User: The target is the bacterial UPF0102 protein GYA46_03635: MSKAKIEKGARGETAAARFLENLGYTILHRNLRLSHLEIDLVCRDGECLVFVEVKNSPAGNFGHPATWIGSEKQDNLRRAAEAYLQRYPAPGLDIRFDVVTITKGDVEHFPNAF

The starting nanobody, numbered sequentially along its chain, is: QVQLVESGGGLVQPGGRLRLSCAASGFDFEKSRMQWYRQSPGTERELVAAIFFSSRYRDYGDSVKGRFTISRDNAKTTVYLEMNSLKPEDTATYYCSAKANPKKYWGRGTQVTVSS

Structure prediction before any mutation:
Amino acid sequence: MSKAKIEKGARGETAAARFLENLGYTILHRNLRLSHLEIDLVCRDGECLVFVEVKNSPAGNFGHPATWIGSEKQDNLRRAAEAYLQRYPAPGLDIRFDVVTITKGDVEHFPNAF
Amino acid sequence: QVQLVESGGGLVQPGGRLRLSCAASGFDFEKSRMQWYRQSPGTERELVAAIFFSSRYRDYGDSVKGRFTISRDNAKTTVYLEMNSLKPEDTATYYCSAKANPKKYWGRGTQVTVSS
């Protein structure tokens, strides 16, 4: 039971990365920490730099996926993207924020979520 | 309705300066990336400057780095382009742009002419 639990929890971001790679994205960074800010995945989709929040949805979640990504979290990811660009400039690229949800192995992708 | 209204263009001598303004409405300005583009007849539209949400990251075209400064005033929902040390090759129509969701919105542009 512990291996399955550990593998399931630890594999959430790995599953999201694999899903995005299968869509043709290039994974640039995983679990990137920039001081007190954190970005789950940074990817490139053509000429677009994509910042991804990975959300494990526990069983029994109700309502819309947008209710799990509140305005404060959205603002934190925006600040993290700005901090990322100060360290890793990407002149000329568009910027996008995506959400990937993982529910018991099921992956759902919300491009341009905010 | 998204509206972007540029102003502040005009005729100026080489070495001069201008300040462009872009008044914005119809979208969440504070959460939008704002940009200036320019275009001369017979050329492709090119990025001049971009400013992100908190003004911590600013991006400039190579030909204007060190001469132009982009800024924003969220209270007035306005983005600015301060242009110094102007050169004849800066002559163009300057466009304000907002990146909101998947769409890019454009103003009508303001003419900048740098000539003796």
């Amino acid at each position: 039971m512990s291996k399955a639990k550990i593998e399931k929890g630890a594999r959430g971001e790995t599953a999201a990365a694999r899903f995005l790679e299968n869509l043709g994205y290039t994974i640039l960074h995983r679990n990137l920490r920039l001081s007190h800010l954190e970005i789950d995945l940074v990817c490139r989709d053509g000429e677009c730099l994509v910042f991804v929040e990975v959300k494990n949805s526990p069983a029994g979640n109700f309502g819309h996926p947008a209710t799990w990504i509140g305005s404060e979290k959205q603002d934190n990811l925006r600040r993290a993207a700005e901090a990322y660009l100060q360290r890793y400039p990407a002149p000329g690229l568009d910027i996008r924020f995506d959400v990937v949800t993982i529910t018991k192995g099921d992956v759902e992708h919300f491009p341009n979520a905010f | 309705q998204v509206q972007l209204v540029e102003s502040g263009g005009g005729l100026v001598q080489p070495g001069g300066r201008l300040r462009l303004s872009c008044a914005a409405s119809g979208f969440d300005f504070e959460k939008s990336r704002m940009q200036w583009y320019r275009q001369s007849p017979g050329t492709e539209r090119e990025l001049v400057a971009a400013i992100f949400f908190s003004s911590r990251y600013r991006d400039y075209g190579d030909s204007v780095k060190g001469r132009f400064t982009i800024s924003r005033d969220n209270a007035k929902t306005t983005v600015y382009l301060e242009m110094n040390s102007l050169k004849p090759e800066d002559t163009a129509t300057y466009y304000c742009s907002a990146k909101a969701n998947p769409k890019k919105y454009w103003g009508r542009g303001t003419q900048v002419t740098v000539s003796s």

Every structure and binding outcome here is a computational prediction, with no assay behind it.

How do you rate Phe52→Tyr with Ser54→Arg in the binder's CDR2?

Advisor: Harmful, by prediction. Phe52 lies against the target's Glu82, Leu85 and Ile95, while Ser54 hydrogen-bonds to Glu82. The variant cannot be placed reliably, so its contacts are unknown. Both replacements add bulk and may crowd this patch.

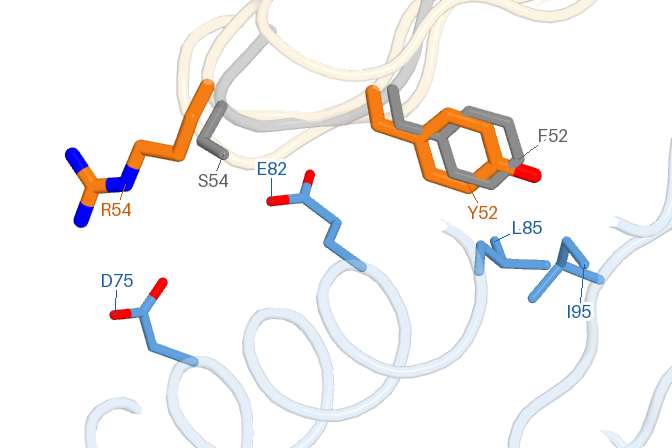
Phe52→Tyr and Ser54→Arg near target Glu82, Leu85 and Ile95, with old side chains gray, new ones orange and target residues blue. In every panel, a dashed line is a polar contact in that particular model; a bond that most other predictions lack is treated as absent in the text.

User: Is Ser54→Asn with Tyr57→Asn a gain, a loss or neutral?

Advisor: A predicted loss, with no dependable binding arrangement. Asparagine can hydrogen-bond, but it probably cannot replace the broad ring that Tyr57 rests on the target's Leu85. Either replacement could be responsible.

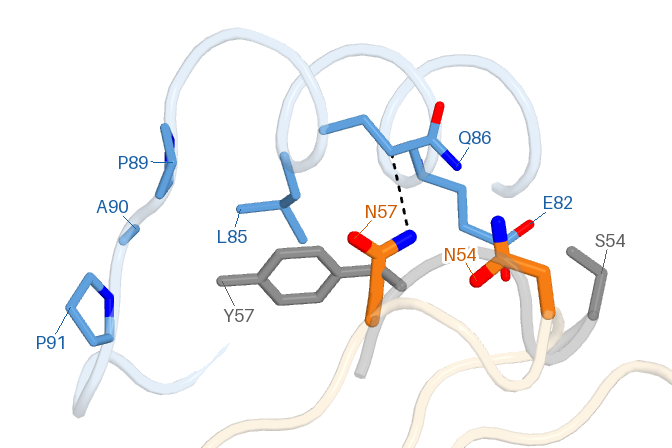
Ser54→Asn and Tyr57→Asn near target Glu82, Leu85 and Pro89.

User: How would Ser54→Ile alone change engagement?

Advisor: It is expected to weaken it, and the binder's position becomes uncertain. Serine bonds to the target's Glu82 through both backbone and hydroxyl. Isoleucine has no hydroxyl and puts a branched, greasy group beside a carboxylate, which suggests this spot suits something small and polar.

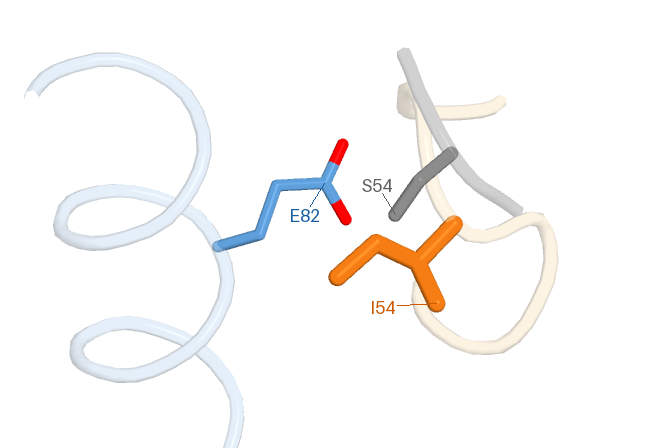
Ser54→Ile beside target Glu82.

User: What is the expected outcome of Lys31→Arg in CDR1 with Phe52→Leu?

Advisor: Probably improved binding, and this becomes the working design. Arg31 keeps lysine's salt bridge to the target's Asp75 and now also lies against that residue, though it remains near the like-charged Arg78. The smaller Leu52 retains target Glu82 and Ile95 but gives up Leu85. Which replacement helps is unresolved.

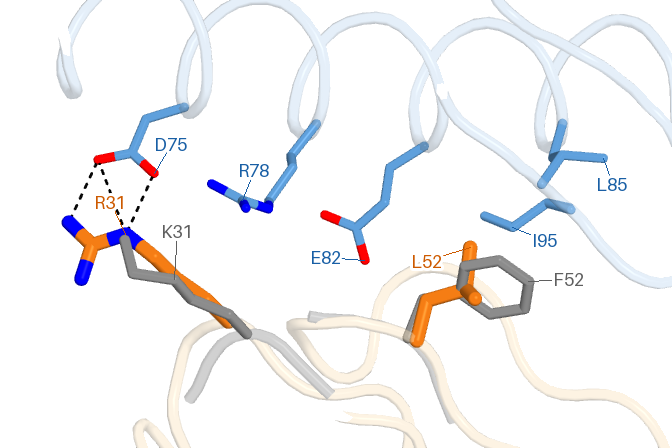
Lys31→Arg and Phe52→Leu with target Asp75, Arg78, Glu82, Leu85 and Ile95.

User: How do you rate Arg31→Gln with Leu52→Ser?

Advisor: Very harmful, according to the prediction, which finds no trustworthy fit. Neutral glutamine cannot form the salt bridge to the target's Asp75, and serine offers little of the nonpolar surface that leucine sets against target Glu82 and Ile95.

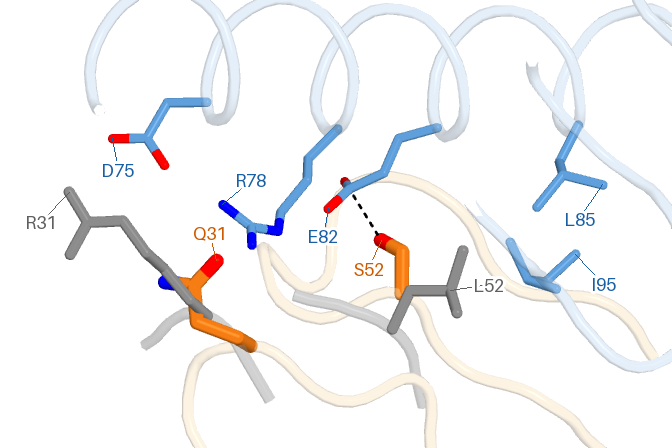
Arg31→Gln and Leu52→Ser near target Asp75, Arg78, Glu82 and Ile95.

User: How would you label Arg31→Glu with Asn101→Arg in CDR3?

Advisor: A large predicted loss. In the working design, Arg31 pairs with the target's Asp75, and Asn101 nestles against target Asn112 and Phe114, hydrogen-bonding to their backbones. One replacement reverses a charge and the other lengthens a compact side chain. Without a reliable model of the complex, the blame cannot be divided.

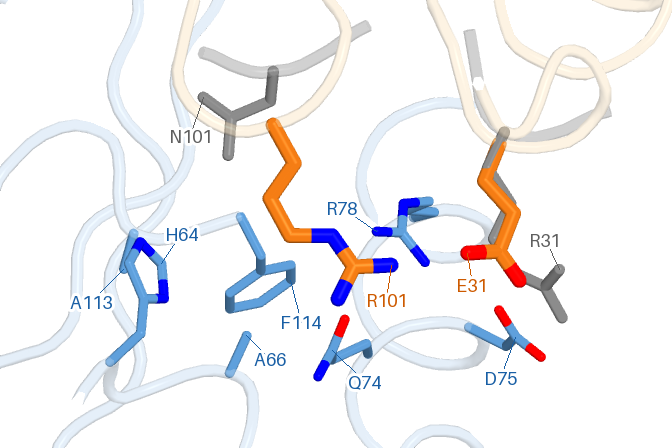
Arg31→Glu and Asn101→Arg near target Asp75, Arg78 and Phe114.

User: What would Leu52→Phe with Phe53→Leu do to engagement?

Advisor: Weaken it, as modelled. Phe52 regains the target's Leu85. However, Phe53 touches target Arg78, Glu82 and Phe97, with a backbone hydrogen bond to Glu82, whereas Leu53 keeps only Arg78. The binder's Asn101 also loses a hydrogen bond to target Asn112. An aromatic ring seems better able to reach Phe97 from position 53.

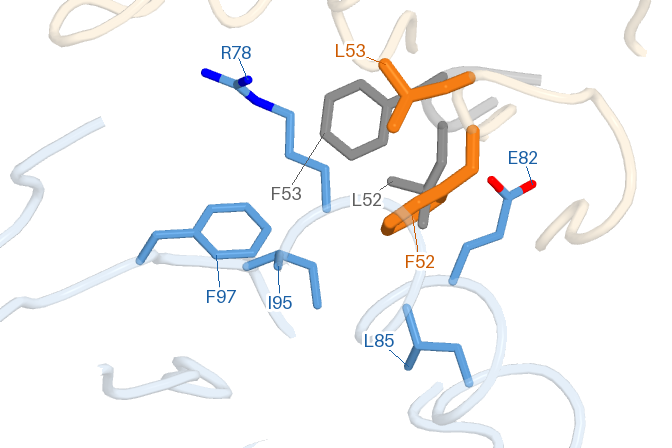
Leu52→Phe and Phe53→Leu with target Arg78, Glu82, Leu85, Ile95 and Phe97.

User: What should I expect from Leu52→Ile with Ser54→Arg?

Advisor: Probably much diminished binding, with no convincing placement on the target. Isoleucine branches closer to the backbone than leucine and may fit poorly against target Glu82 and Ile95. Arginine could in principle pair with Glu82, but may be too long to substitute for serine's close hydrogen bond.

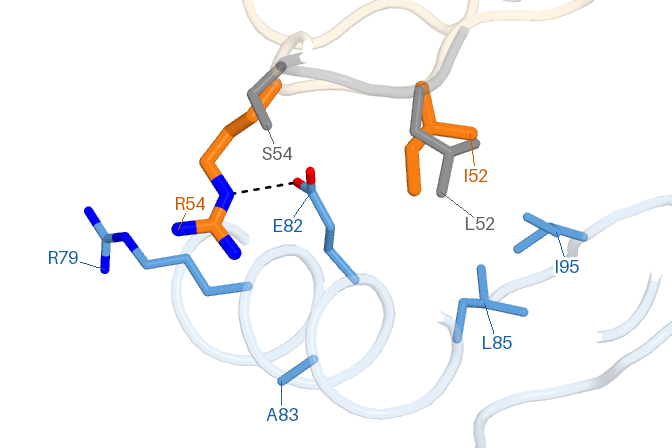
Leu52→Ile and Ser54→Arg near target Glu82, Leu85 and Ile95.

User: How do you rate Ser54→Asn with Lys99→Arg in CDR3?

Advisor: Most likely harmful in the model, despite new contacts. Arg99 keeps the salt bridge to the target's Asp94 and adds hydrogen bonds to Asn112 and the Ile95 backbone. The binder's Leu47, Pro102 and Lys104 also gain contacts. But Asn54 holds target Glu82 only through its backbone, and Tyr57 loses target Pro89 and Ala90. These CDR2 losses may outweigh the additions.

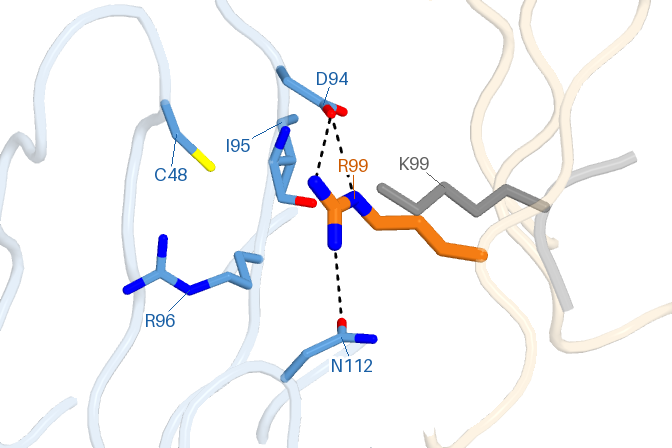
Lys99→Arg with target Asp94, Ile95 and Asn112.

User: Is Arg31→Glu with Arg33→Ile, both in CDR1, a gain, a loss or neutral?

Advisor: A predicted gain, making this the working design. Position 31 switches partners: Glu31 forms a salt bridge with the target's Arg78, while sitting near the like-charged Asp75. Ile33 keeps a nonpolar contact with target Ile95 but gives up arginine's salt bridge to Asp94 and hydrogen bond to the Ile95 backbone.

Elsewhere, the binder's Lys99 takes up that backbone bond, and the backbones of Ser55 and Arg56 now bond to target Glu82. Leu52 loses target Ile95, while Phe53 and Asn101 drop hydrogen bonds to target Glu82 and Asn112, respectively. Glu31 also appears in the losing variant with Arg101, so the accompanying replacement evidently matters.

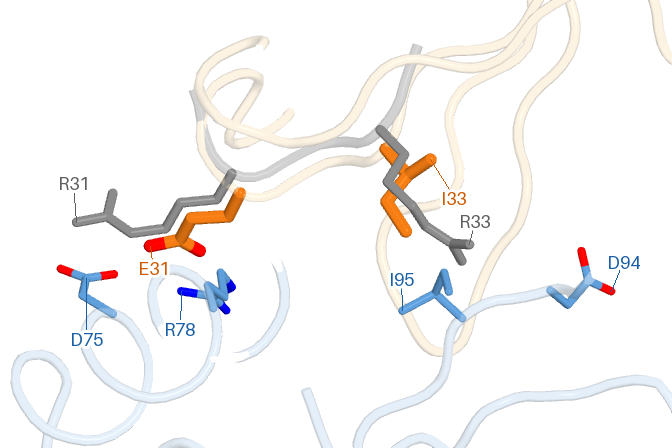
Arg31→Glu and Arg33→Ile with target Asp75, Arg78, Asp94 and Ile95.

User: How would Ile33→Val with Asn101→Glu affect engagement?

Advisor: It is predicted to weaken it greatly, leaving the binding geometry unresolved. The shorter valine may fall short of the target's Ile95. Glutamate adds charge and lacks the amide donor that asparagine can offer to the backbone of target Phe114.

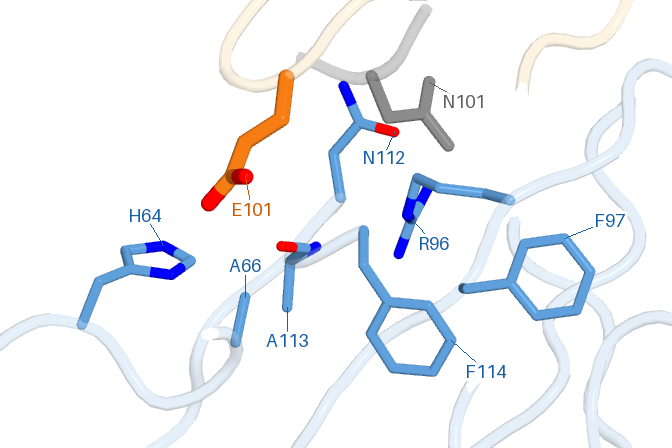
Asn101→Glu near target Asn112, Ala113 and Phe114.

User: What outcome is expected for Leu52→Val with Tyr57→Phe?

Advisor: Probably far poorer binding, and no settled arrangement emerges. Tyr57 lies along the target's Leu85 and Pro89 and hydrogen-bonds to the Ala90 backbone. Phenylalanine keeps the ring but lacks the hydroxyl for that bond, while valine shortens the side chain touching target Glu82. Either could matter.

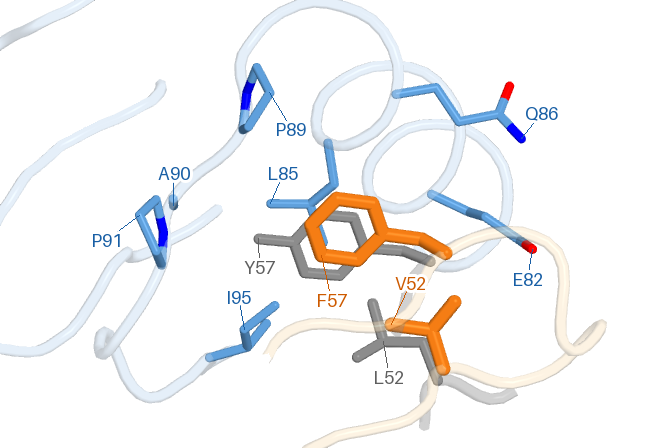
Leu52→Val and Tyr57→Phe near target Glu82, Leu85, Pro89 and Ala90.

User: How do you rate Ser54→Thr with Asn101→Arg?

Advisor: Harmful, the prediction says. Threonine preserves serine's hydrogen bonds to the target's Glu82. Arg101 still touches target Phe114 but no longer bonds to its backbone. That is the visible loss, although threonine's extra methyl could also carry a cost.

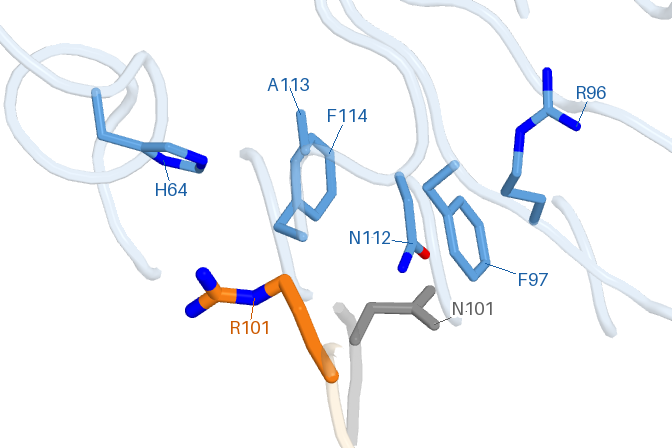
Asn101→Arg with target Asn112 and Phe114.

User: Which label fits Tyr57→Leu with Asn101→Tyr?

Advisor: A large computed loss, with the binder's placement in doubt. Leucine cannot make tyrosine's hydrogen bond to the target's Ala90 and has less surface for Leu85 and Pro89. A ring at binder position 101 may also be too bulky beside target Phe114.

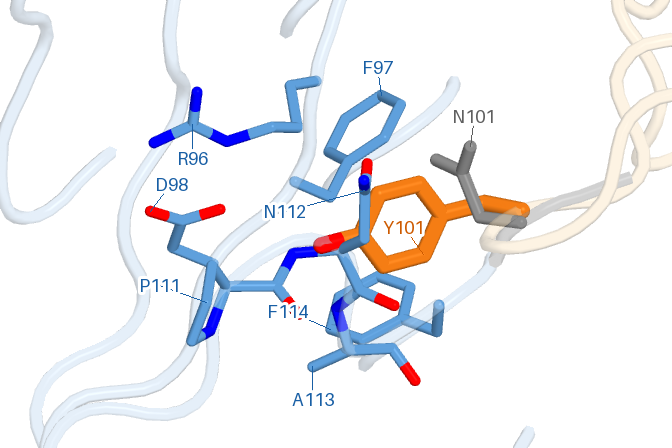
Asn101→Tyr, laid onto the earlier design's pose, near target Phe97, Asn112 and Phe114.

User: How would Asp59→His in CDR2 with Asn101→Gln alter engagement?

Advisor: The prediction is much weaker engagement, without a credible model of the complex. Asp59 sits against the target's Pro91 and hydrogen-bonds to the Gly92 backbone, a loop contact that a histidine ring may disturb. Glutamine keeps asparagine's amide, but its extra length could misplace it beside target Phe114.

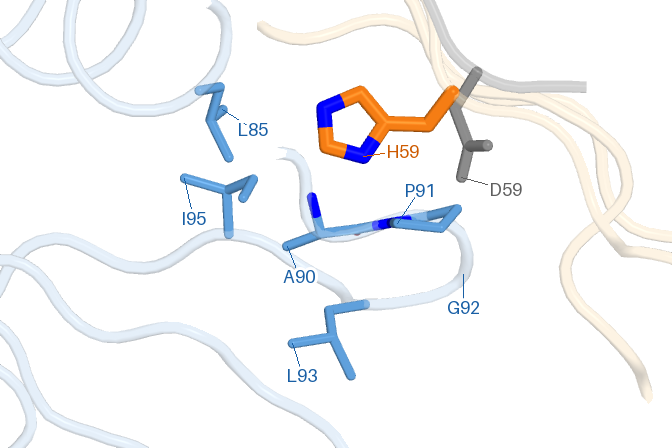
Asp59→His near target Pro91, Gly92 and Leu93.

User: What is expected from Pro102→Gly in CDR3?

Advisor: Probably improved binding, so it joins the working design. Proline only grazes the target's Asn112, and glycine just brushes Asn112 and Phe114. The binder's Asn101 actually loses its contact and hydrogen bond with Phe114. The contacts do not explain the gain, though glycine's flexibility might let the loop settle more comfortably.

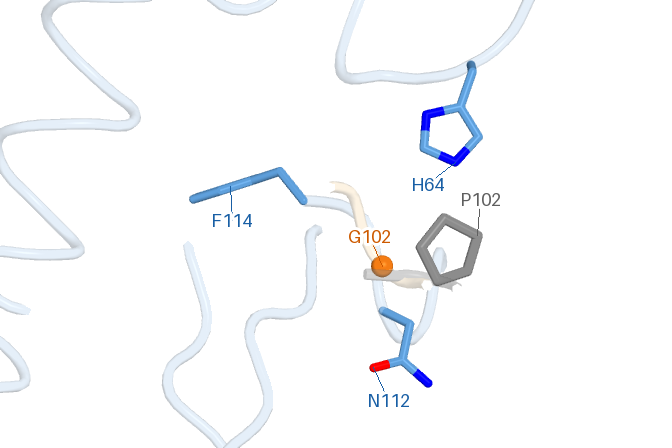
Pro102→Gly with target His64, Asn112 and Phe114.

User: How do you rate Leu52→Glu with Ser54→Thr?

Advisor: Very harmful, by prediction, with no reliable fit. Leu52 rests against the target's Glu82, so glutamate would probably bring like charges together. Threonine can keep the bonds to Glu82, as seen earlier, which makes Glu52 the likelier cause, though it is not isolated.

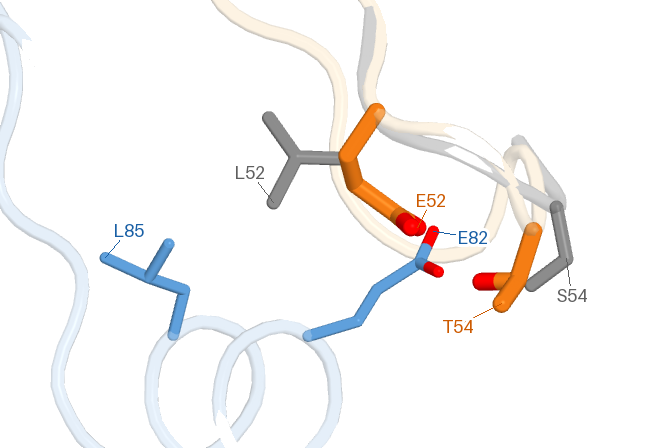
Leu52→Glu and Ser54→Thr, laid onto the earlier design's pose, near target Glu82 and Leu85.

User: Which design comes out best overall?

Advisor: The working design with Glu31, Ile33, Leu52 and Gly102. It has a confidently modelled interface and is predicted to bind far better than the starting nanobody: QVQLVESGGGLVQPGGRLRLSCAASGFDFEESIMQWYRQSPGTERELVAAILFSSRYRDYGDSVKGRFTISRDNAKTTVYLEMNSLKPEDTATYYCSAKANGKKYWGRGTQVTVSS

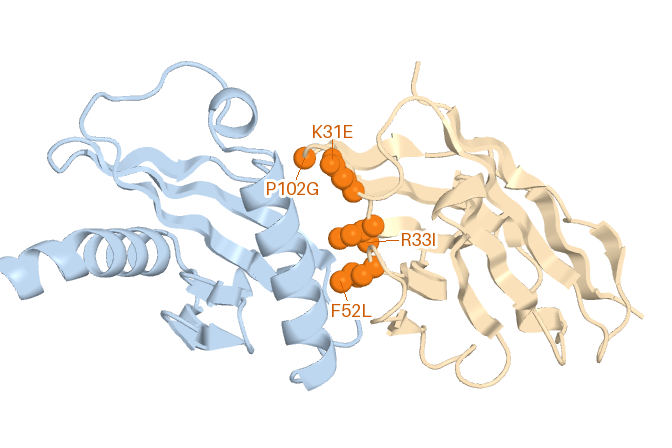
The final complex, with the target pale blue, the binder pale orange and side chains that differ from the start as orange spheres.

User: What does this target want from a binder?

Advisor: The predictions favor a CDR2 that grips the target's helical Glu82 through the backbone of binder residues 54 to 57 and a small hydroxyl side chain, Ser54. Around it, they favor nonpolar Leu52 against Glu82, aromatic Phe53 against target Arg78 and Phe97, and Tyr57 with its ring on target Leu85 and Pro89 and its hydroxyl toward Ala90. The binder's Asp59 holds the target loop at Pro91 and Gly92.

In CDR1, they favor Glu31 pairing with target Arg78, in combination with nonpolar Ile33 on target Ile95. In CDR3, they favor positively charged Lys99 at target Asp94 and a flexible Gly102.

They argue against a bulky side chain at binder position 54, a short or acidic one at 52, and removing the ring at 53 or the tyrosine at 57. Every variant replacing Asn101 also fares worse, although its contacts are absent from the final model. Most of these cautions come from paired replacements, and only Ser54→Ile and Pro102→Gly show the predicted effect of a single change.